Mutating a minibinder against bacterial isopentenyl-diphosphate Delta-isomerase

The target is isopentenyl-diphosphate Delta-isomerase from bacteria.

Target sequence: MKTEFFPIVNEKGEIIGKESREKCHSGSFLLHPVVHLHVLNSNNEIYLQKRAKNKDVQPGKWDTSVGGHVDYGETIEEALKREAFEELGIQKFEPEFLYQYIYTSDVESELVYSYFTFYDGFISPSKDEISEGRFWKVEEIEQLMKKGIFTLNFEYEWKKWKEWNPNHK

Starting binder sequence: MSEEELKEIEKLARIAARLIAFFLQFGSLPGDEMLKERKKKVIKKFGKKGFKAYLKELKKLAEKATDKKEKKAIEEFVKRLEKA

Modelled complex:
Amino acid sequence: MKTEFFPIVNEKGEIIGKESREKCHSGSFLLHPVVHLHVLNSNNEIYLQKRAKNKDVQPGKWDTSVGGHVDYGETIEEALKREAFEELGIQKFEPEFLYQYIYTSDVESELVYSYFTFYDGFISPSKDEISEGRFWKVEEIEQLMKKGIFTLNFEYEWKKWKEWNPNHK
Amino acid sequence: MSEEELKEIEKLARIAARLIAFFLQFGSLPGDEMLKERKKKVIKKFGKKGFKAYLKELKKLAEKATDKKEKKAIEEFVKRLEKA
Repeated sequence: MKTEFFPIVNEKGEIIGKESREKCHSGSFLLHPVVHLHVLNSNNEIYLQKRAKNKDVQPGKWDTSVGGHVDYGETIEEALKREAFEELGIQKFEPEFLYQYIYTSDVESELVYSYFTFYDGFISPSKDEISEGRFWKVEEIEQLMKKGIFTLNFEYEWKKWKEWNPNHK
Repeated sequence: MSEEELKEIEKLARIAARLIAFFLQFGSLPGDEMLKERKKKVIKKFGKKGFKAYLKELKKLAEKATDKKEKKAIEEFVKRLEKA
């Protein structure tokens, strides 16, 4: 497999460089873009994916419907469509942009572009990366927050949803 | 505007209204970043005439809304879009 390269961006998302995946994840904290897609059905249930047990980071935890890095040379929308297809087999959907934010973990700094979509079509989670996938009720998710069930990044964004308000209420 | 463009604009308005209604259950409303991006995309694809049609469709959805909080949230969304 060839070395993956990510665009390096400033806080506005403007490309200022290009670096390997390894360098971005090895303590450089170079800001690089990722996409998140939240997939909801007509019953307002949210699709979550359970990370495979052999994943290096947060194995076995329930995570955002779709999430992945933007490759150097692709647009944000191209990355969103590619990741939705690769992870869940979703080809036709109407993404709605929510916001962008910087997420810094112990190993990296990401500029997250977060999207929402209503989708009732077929979903086929990738067996290589996803051990299980299903729709969750909002109440079910709320009851299991902060109990080690969900990834830290998903819980962070869930909190942002509850705080998402032009008047900060 | 073509019939196809108007249908697409109607769909975009319905998606926004659904999103507003979904986030209301959290006590939340769309932030300014979403509104600015939505306005920019609608104007880029459909022009200023298309943006006016988009606002008109949102107003229709607010008029049809049975929930008072949803109606108010959509009406405020329209006002914020006009200012964005």

Every structure and binding outcome described here is computed, and none has been measured.

Round 1 makes L29Y in the starting binder, which serves as the first template, and predicted affinity stays about level. This loop residue meets the target through its backbone: leucine hydrogen-bonds to the main chain of target W164, and tyrosine to that of neighboring N165. Either residue can supply a backbone bond, which may be why the swap matters so little. The template keeps leucine.

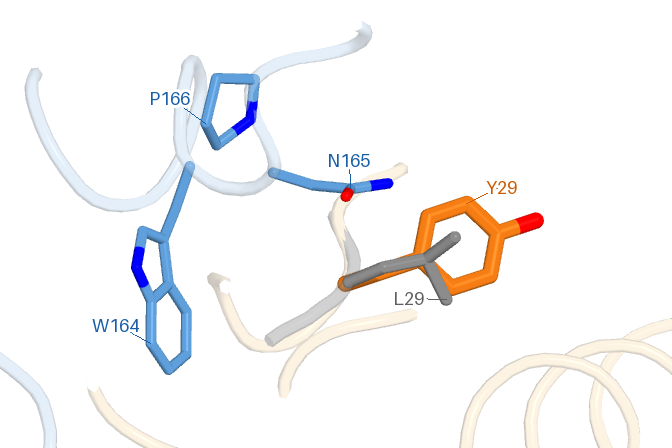
L29Y beside target W164, N165 and P166, with the old side chain in gray, the new one in orange and target residues in blue. Here and below, any dashes link polar atoms that lie close in one sampled model; the text counts only contacts that most of the models share.

Round 2 tries F22L, and predicted affinity falls sharply. From the binder's first helix, F22 reaches into a mostly hydrophobic site formed by target L40, N44, I46, F116, V138 and W161. Leucine retains only L40 and F116. It is nonpolar too, but seems too small to span the site as the ring does, and the mutation is dropped.

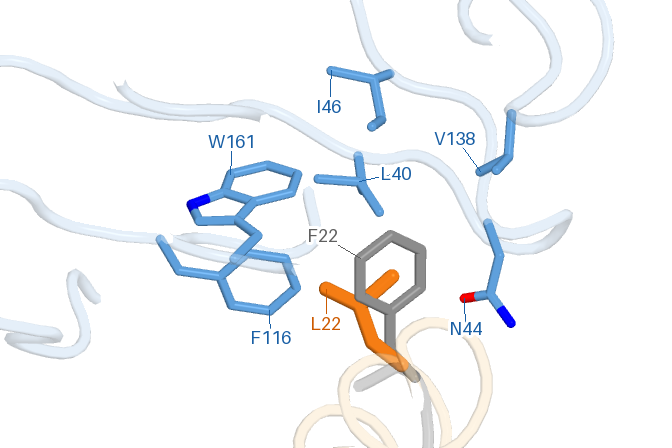
F22L among target L40, N44, I46, F116, V138 and W161.

In round 3, S28Q comes out far behind in the prediction. The serine, in the loop after the first helix, hydrogen-bonds to the backbone of target W161. Glutamine loses that bond and only grazes W161 and the residues that follow it. A short side chain probably holds its polar group at the right distance from the target's main chain, where a longer one overshoots. Serine stays.

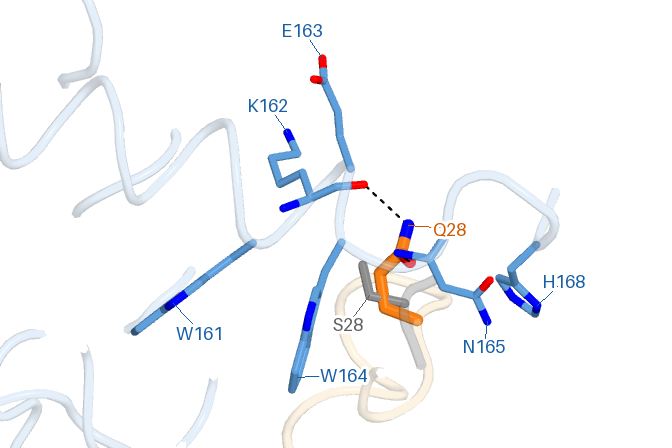
S28Q near target W161, K162, W164, N165 and H168.

With P30E in round 4, predicted affinity decreases. The binder's loop proline rests against target W164, whereas glutamate hardly meets it, and the salt bridge from binder R38 to target E96 also disappears. Proline offers a nonpolar ring and restrains the backbone, so a flexible, charged replacement may cost both packing and loop shape. The template is unchanged.

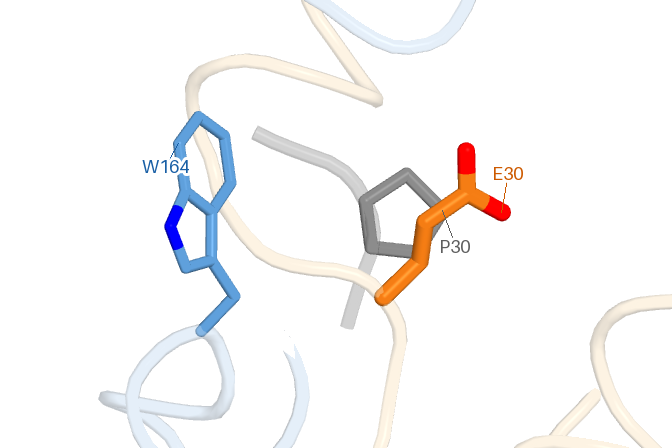
P30E next to target W164.

Round 5 combines F22H+P30F, and the pair lands far behind the template in the prediction. Like leucine before it, H22 keeps target L40 and F116 but loses N44, I46, V138 and W161. F30 still lies against target W164, while binder E33 leaves target Y99. The smaller, more polar ring at 22 is the likelier cause, though the two effects cannot be separated. Neither mutation is kept.

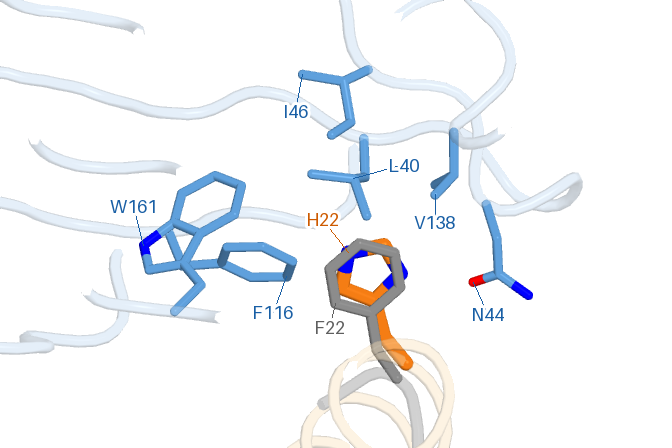
F22H with target L40, N44, I46, F116, V138 and W161.

Round 6 tests F26L, and predicted affinity rises. At the end of the first helix, phenylalanine contacts target V138, W158, W161 and K162, and leucine holds the hydrophobic members of that group. Nearby, binder S28 now touches target K162, and binder L29 and M34 gain backbone hydrogen bonds to target N165 and L98, respectively. The more compact side chain may fill the site well enough while letting the adjoining loop settle closer. F26L enters the template.

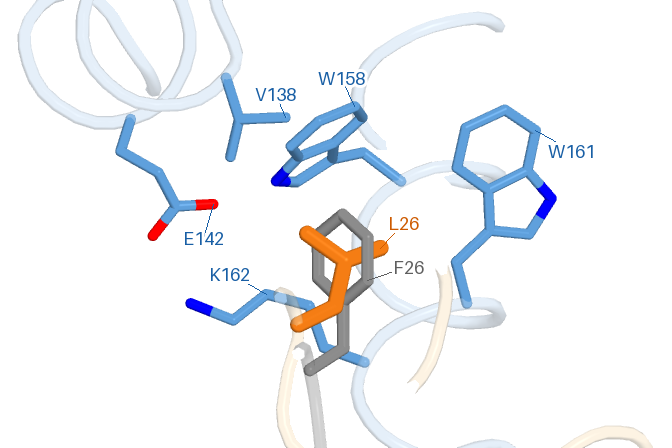
F26L against target V138, E142, W158, W161 and K162.

Round 7 introduces M34F+E37H in the binder's second helix and comes out ahead in the prediction. In the template, methionine touches target E96 and W164 and makes its backbone bond to L98. Phenylalanine instead lies against L98, F116 and W164, a nonpolar patch well suited to an aromatic ring. Histidine keeps the contact that glutamate had with target F97 and removes a negative charge not far from target E96.

The first helix adjusts as well: binder I15 gains target F116, R18 hydrogen-bonds to target S42, and F22 trades target F116 for W158, while binder K11 and L19 lose target E94 and E96. Either mutation could account for the improvement, and both join F26L in the template.

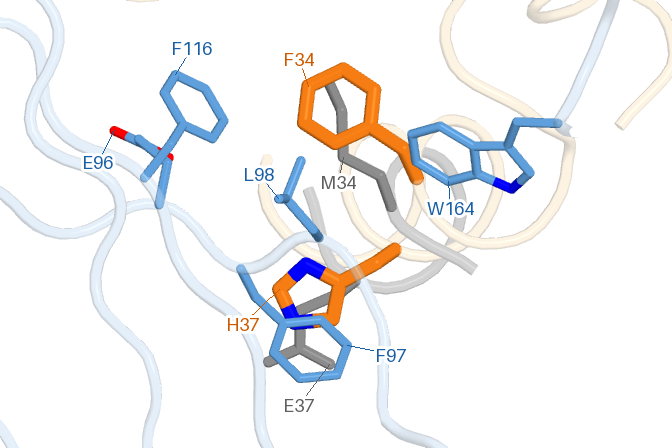
M34F+E37H with target E96, F97, L98, F116 and W164.

Predicted affinity falls steeply in round 8, with L12F+L26Y. Position 12, in the first helix, is peripheral: leucine just brushes target E96, and phenylalanine finds no lasting partner. At 26, the template's leucine touches target V138, W158, W161 and K162, but tyrosine keeps only V138. Since phenylalanine could reach the tryptophans, the added hydroxyl may be hard to accommodate, although L12F could share the blame. Both are discarded.

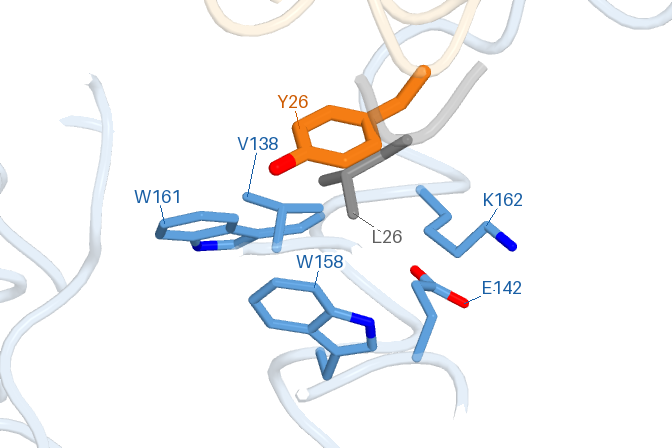
L26Y near target V138, E142, W158, W161 and K162.

Round 9 pairs L26N+F34V, and predicted affinity decreases by a wide margin. Asparagine is close to leucine in size but polar, and it makes only glancing contact with the target site around W158 and W161. Valine at 34 holds target L98 but loses F116 and W164. Binder R18 and Q25 also lose their hydrogen bonds to target S42 and the N44 backbone. Hydrophobic contact is reduced at both mutated positions, so either may contribute, and the template stands.

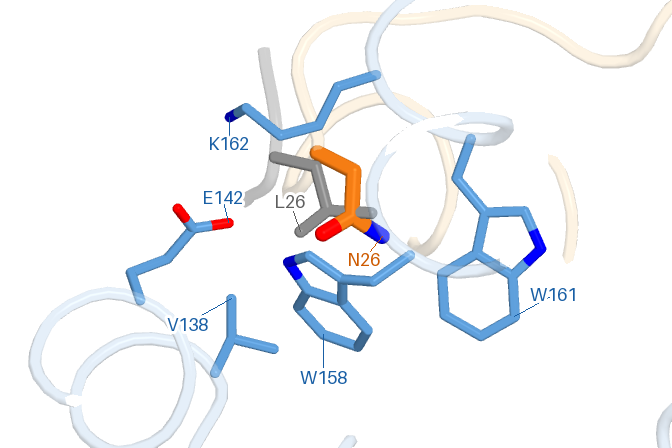
L26N beside target V138, E142, W158, W161 and K162.

G31V+F34I, in round 10, comes out behind in the prediction. Valine makes a firmer contact with target W164 than the loop glycine did, and isoleucine touches target L98, Y99 and W164 but loses F116. Meanwhile binder S28 and L29 both lose their hydrogen bonds to the backbone of target N165. Replacing glycine with a branched residue may distort the loop, or the missing ring at 34 may be the larger cost. Neither is carried forward.

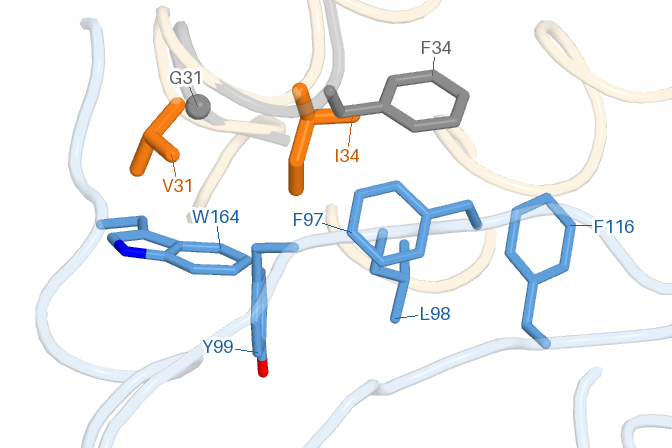
G31V+F34I with target F97, L98, Y99, F116 and W164.

Round 11 makes R18K, with no clear change in predicted affinity. Arginine, in the first helix, lies along target F118 and hydrogen-bonds to S42. Lysine keeps the F118 contact without the bond, suggesting that the bond is dispensable when a long, positively charged side chain remains. The template retains arginine.

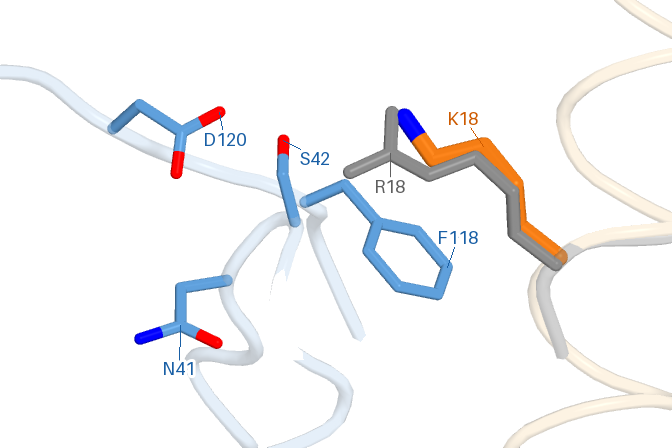
R18K near target N41, S42, F118 and D120.

In round 12, F22Y comes out about even in the prediction. Tyrosine keeps target L40, N44, V138 and W161, gives up I46 and W158, and adds E45. Unlike leucine and histidine, it still spans the site from L40 to W161, which supports the idea that a six-membered aromatic ring is what matters here. With no gain to show, phenylalanine stays.

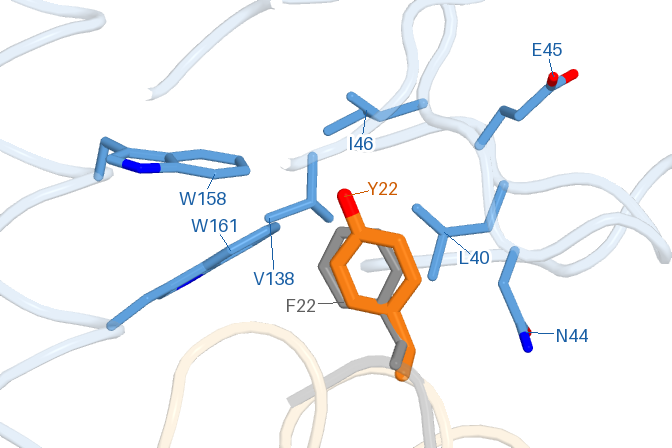
F22Y among target L40, N44, E45, I46, V138, W158 and W161.

Predicted affinity holds roughly steady for G27A in round 13. The loop glycine sits loosely beside target residues N165 to H168. With alanine, the binder gains a backbone hydrogen bond to target N167, while its L29 loses contact with target H168. A methyl group appears to fit, and the gain and loss may offset each other. Glycine remains in the template.

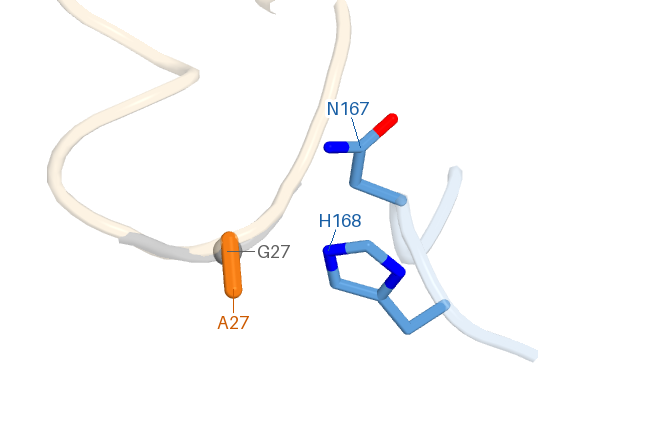
G27A beside target N167 and H168.

Round 14 brings L19F+L26A, which comes out far behind in the prediction. Phenylalanine at 19, in the first helix, extends leucine's contact with target F116 to L40 and L98. Alanine at 26, however, retains only target W158, losing V138, W161 and K162, and binder Q25 loses its bond to the backbone of target N44. An underfilled site at 26 is a plausible explanation, but L19F is not tested alone and its extra contacts need not be favorable. The pair is set aside.

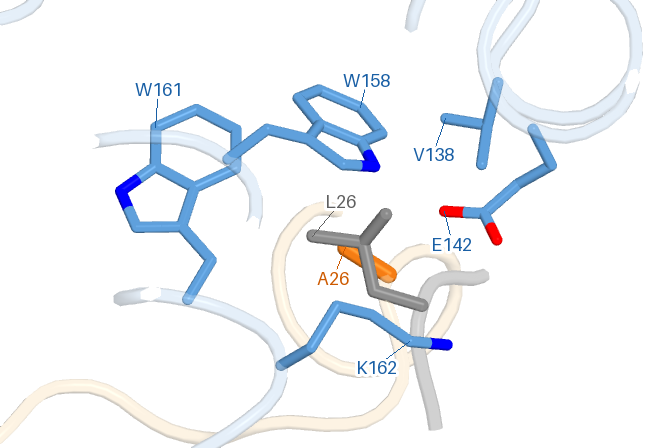
L26A with target V138, E142, W158, W161 and K162.

For R18I in round 15, predicted affinity falls. Isoleucine still touches target F118 but cannot hydrogen-bond to S42, and binder I15, F22 and L26 lose target F116, N44 and K162, respectively. Lysine also lacked the S42 bond without a penalty, so the loss more likely reflects the shorter, branched shape or the missing positive charge, with target D120 nearby. Arginine is kept.

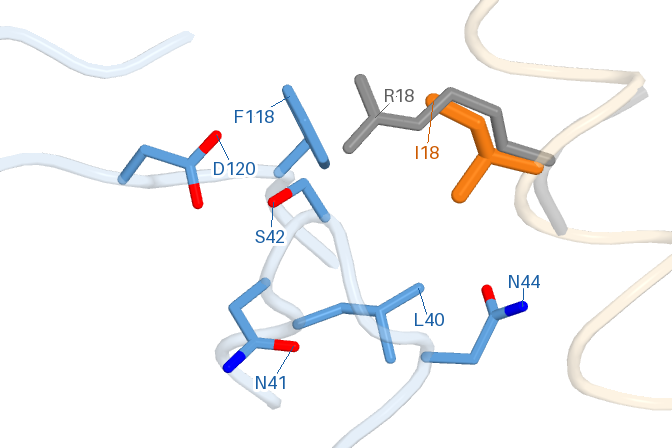
R18I near target L40, N41, S42, N44, F118 and D120.

Round 16 tries R18P+Q25R, and predicted affinity decreases greatly. Proline keeps target F118 and loses S42, but it also lacks the backbone NH that a helix needs and may bend the binder just before F22, which loses target I46. Further along that helix, glutamine at 25 hydrogen-bonds to the backbone of target N44 and rests against V138, whereas arginine only skims both. Either mutation could do the damage, and neither is adopted.

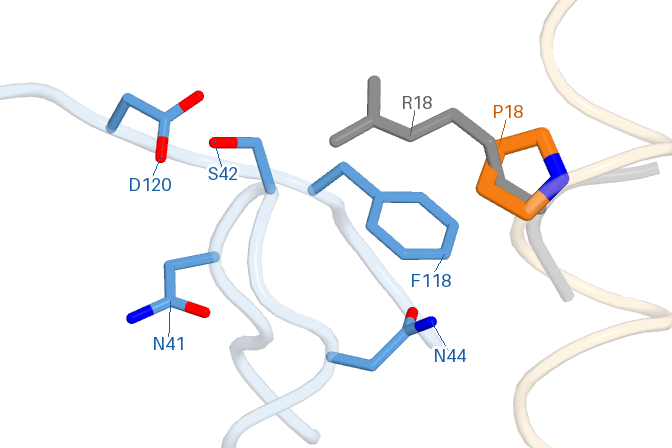
R18P beside target N41, S42, N44, F118 and D120.

In round 17, L19T comes out behind in the prediction. Threonine preserves leucine's contact with target F116 and adds a hydrogen bond to E96. Elsewhere, contacts shuffle: binder F22 and F23 gain target F116, I15 loses it, and F22 leaves target W158. The contacts alone do not explain the result, though a small polar residue that favors helices less may suit this nonpolar spot poorly. Leucine stays.

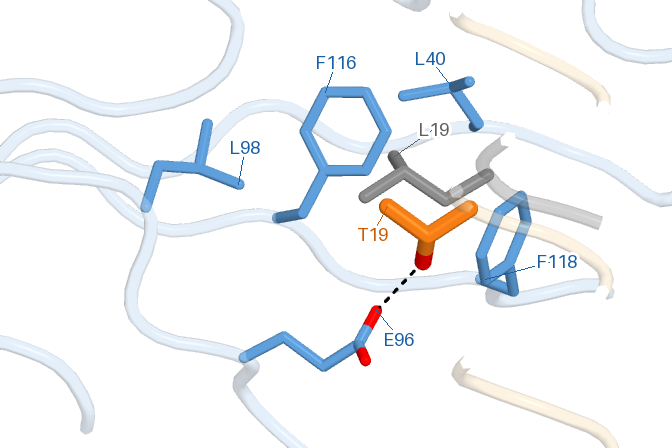
L19T with target L40, E96, L98, F116 and F118.

Round 18 combines R18Y+F23Y, and predicted affinity falls. Y18 touches target F118 but has neither the S42 bond nor the positive charge. In the same helix, F23 lies against target W161 and W164, while Y23 retains only W161, and binder S28 and L29 lose their bonds to the backbone of target N165. The hydroxyl at 23 may disturb the packing beside the loop, but its effect cannot be told apart from that of R18Y. The template is left as it is.

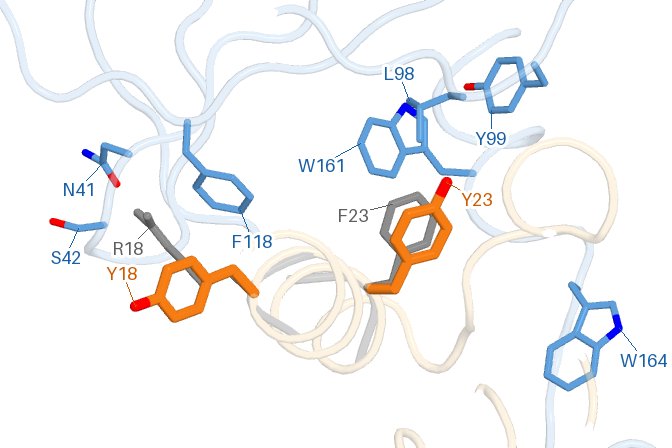
R18Y+F23Y with target N41, S42, L98, Y99, F118, W161 and W164.

The best design is the template from round 7, carrying F26L+M34F+E37H. It comes out far ahead of the starting binder in the prediction, and its interface is modelled with confidence.

Final binder sequence: MSEEELKEIEKLARIAARLIAFFLQLGSLPGDEFLKHRKKKVIKKFGKKGFKAYLKELKKLAEKATDKKEKKAIEEFVKRLEKA

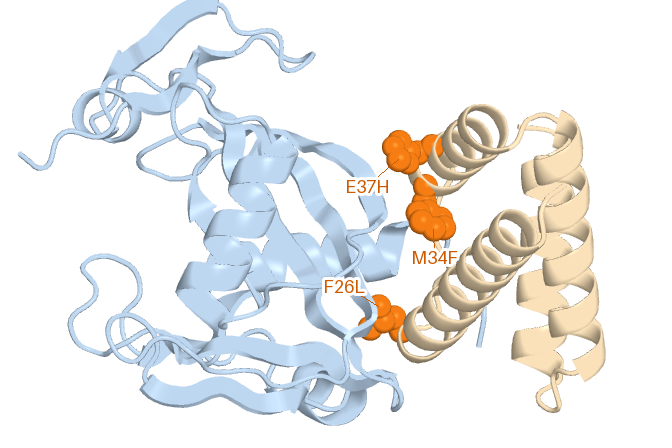
The final complex, with the target in pale blue, the binder in pale orange and the side chains changed from the start as orange spheres.

Against this target, the predictions favor a fitted hydrophobic core. Binder position 22 needs phenylalanine or tyrosine to reach from target L40 to V138 and W161. Position 26 does best with leucine against target W158 and W161, ahead of phenylalanine, and every pair that puts tyrosine, asparagine or alanine there fares much worse. Leucine at 19 and phenylalanine at 23 complete this face. In the second helix, the favored combination is F34 against target L98, F116 and W164, with H37 beside target F97.

Around that core, the predictions favor a long, positively charged residue at binder position 18 by target F118, serine at 28 to bond with the target's backbone, and proline at 30 against target W164. The best design also keeps Q25 bonded to the backbone of target N44, with binder R38 and K41 forming salt bridges to target E96. Positions 27 and 29 tolerate the substitutions tried. The changes to avoid are shrinking the ring at 22, placing threonine at 19, removing the charge at 18, lengthening the side chain at 28, putting glutamate at 30 and, probably, introducing proline into the first helix.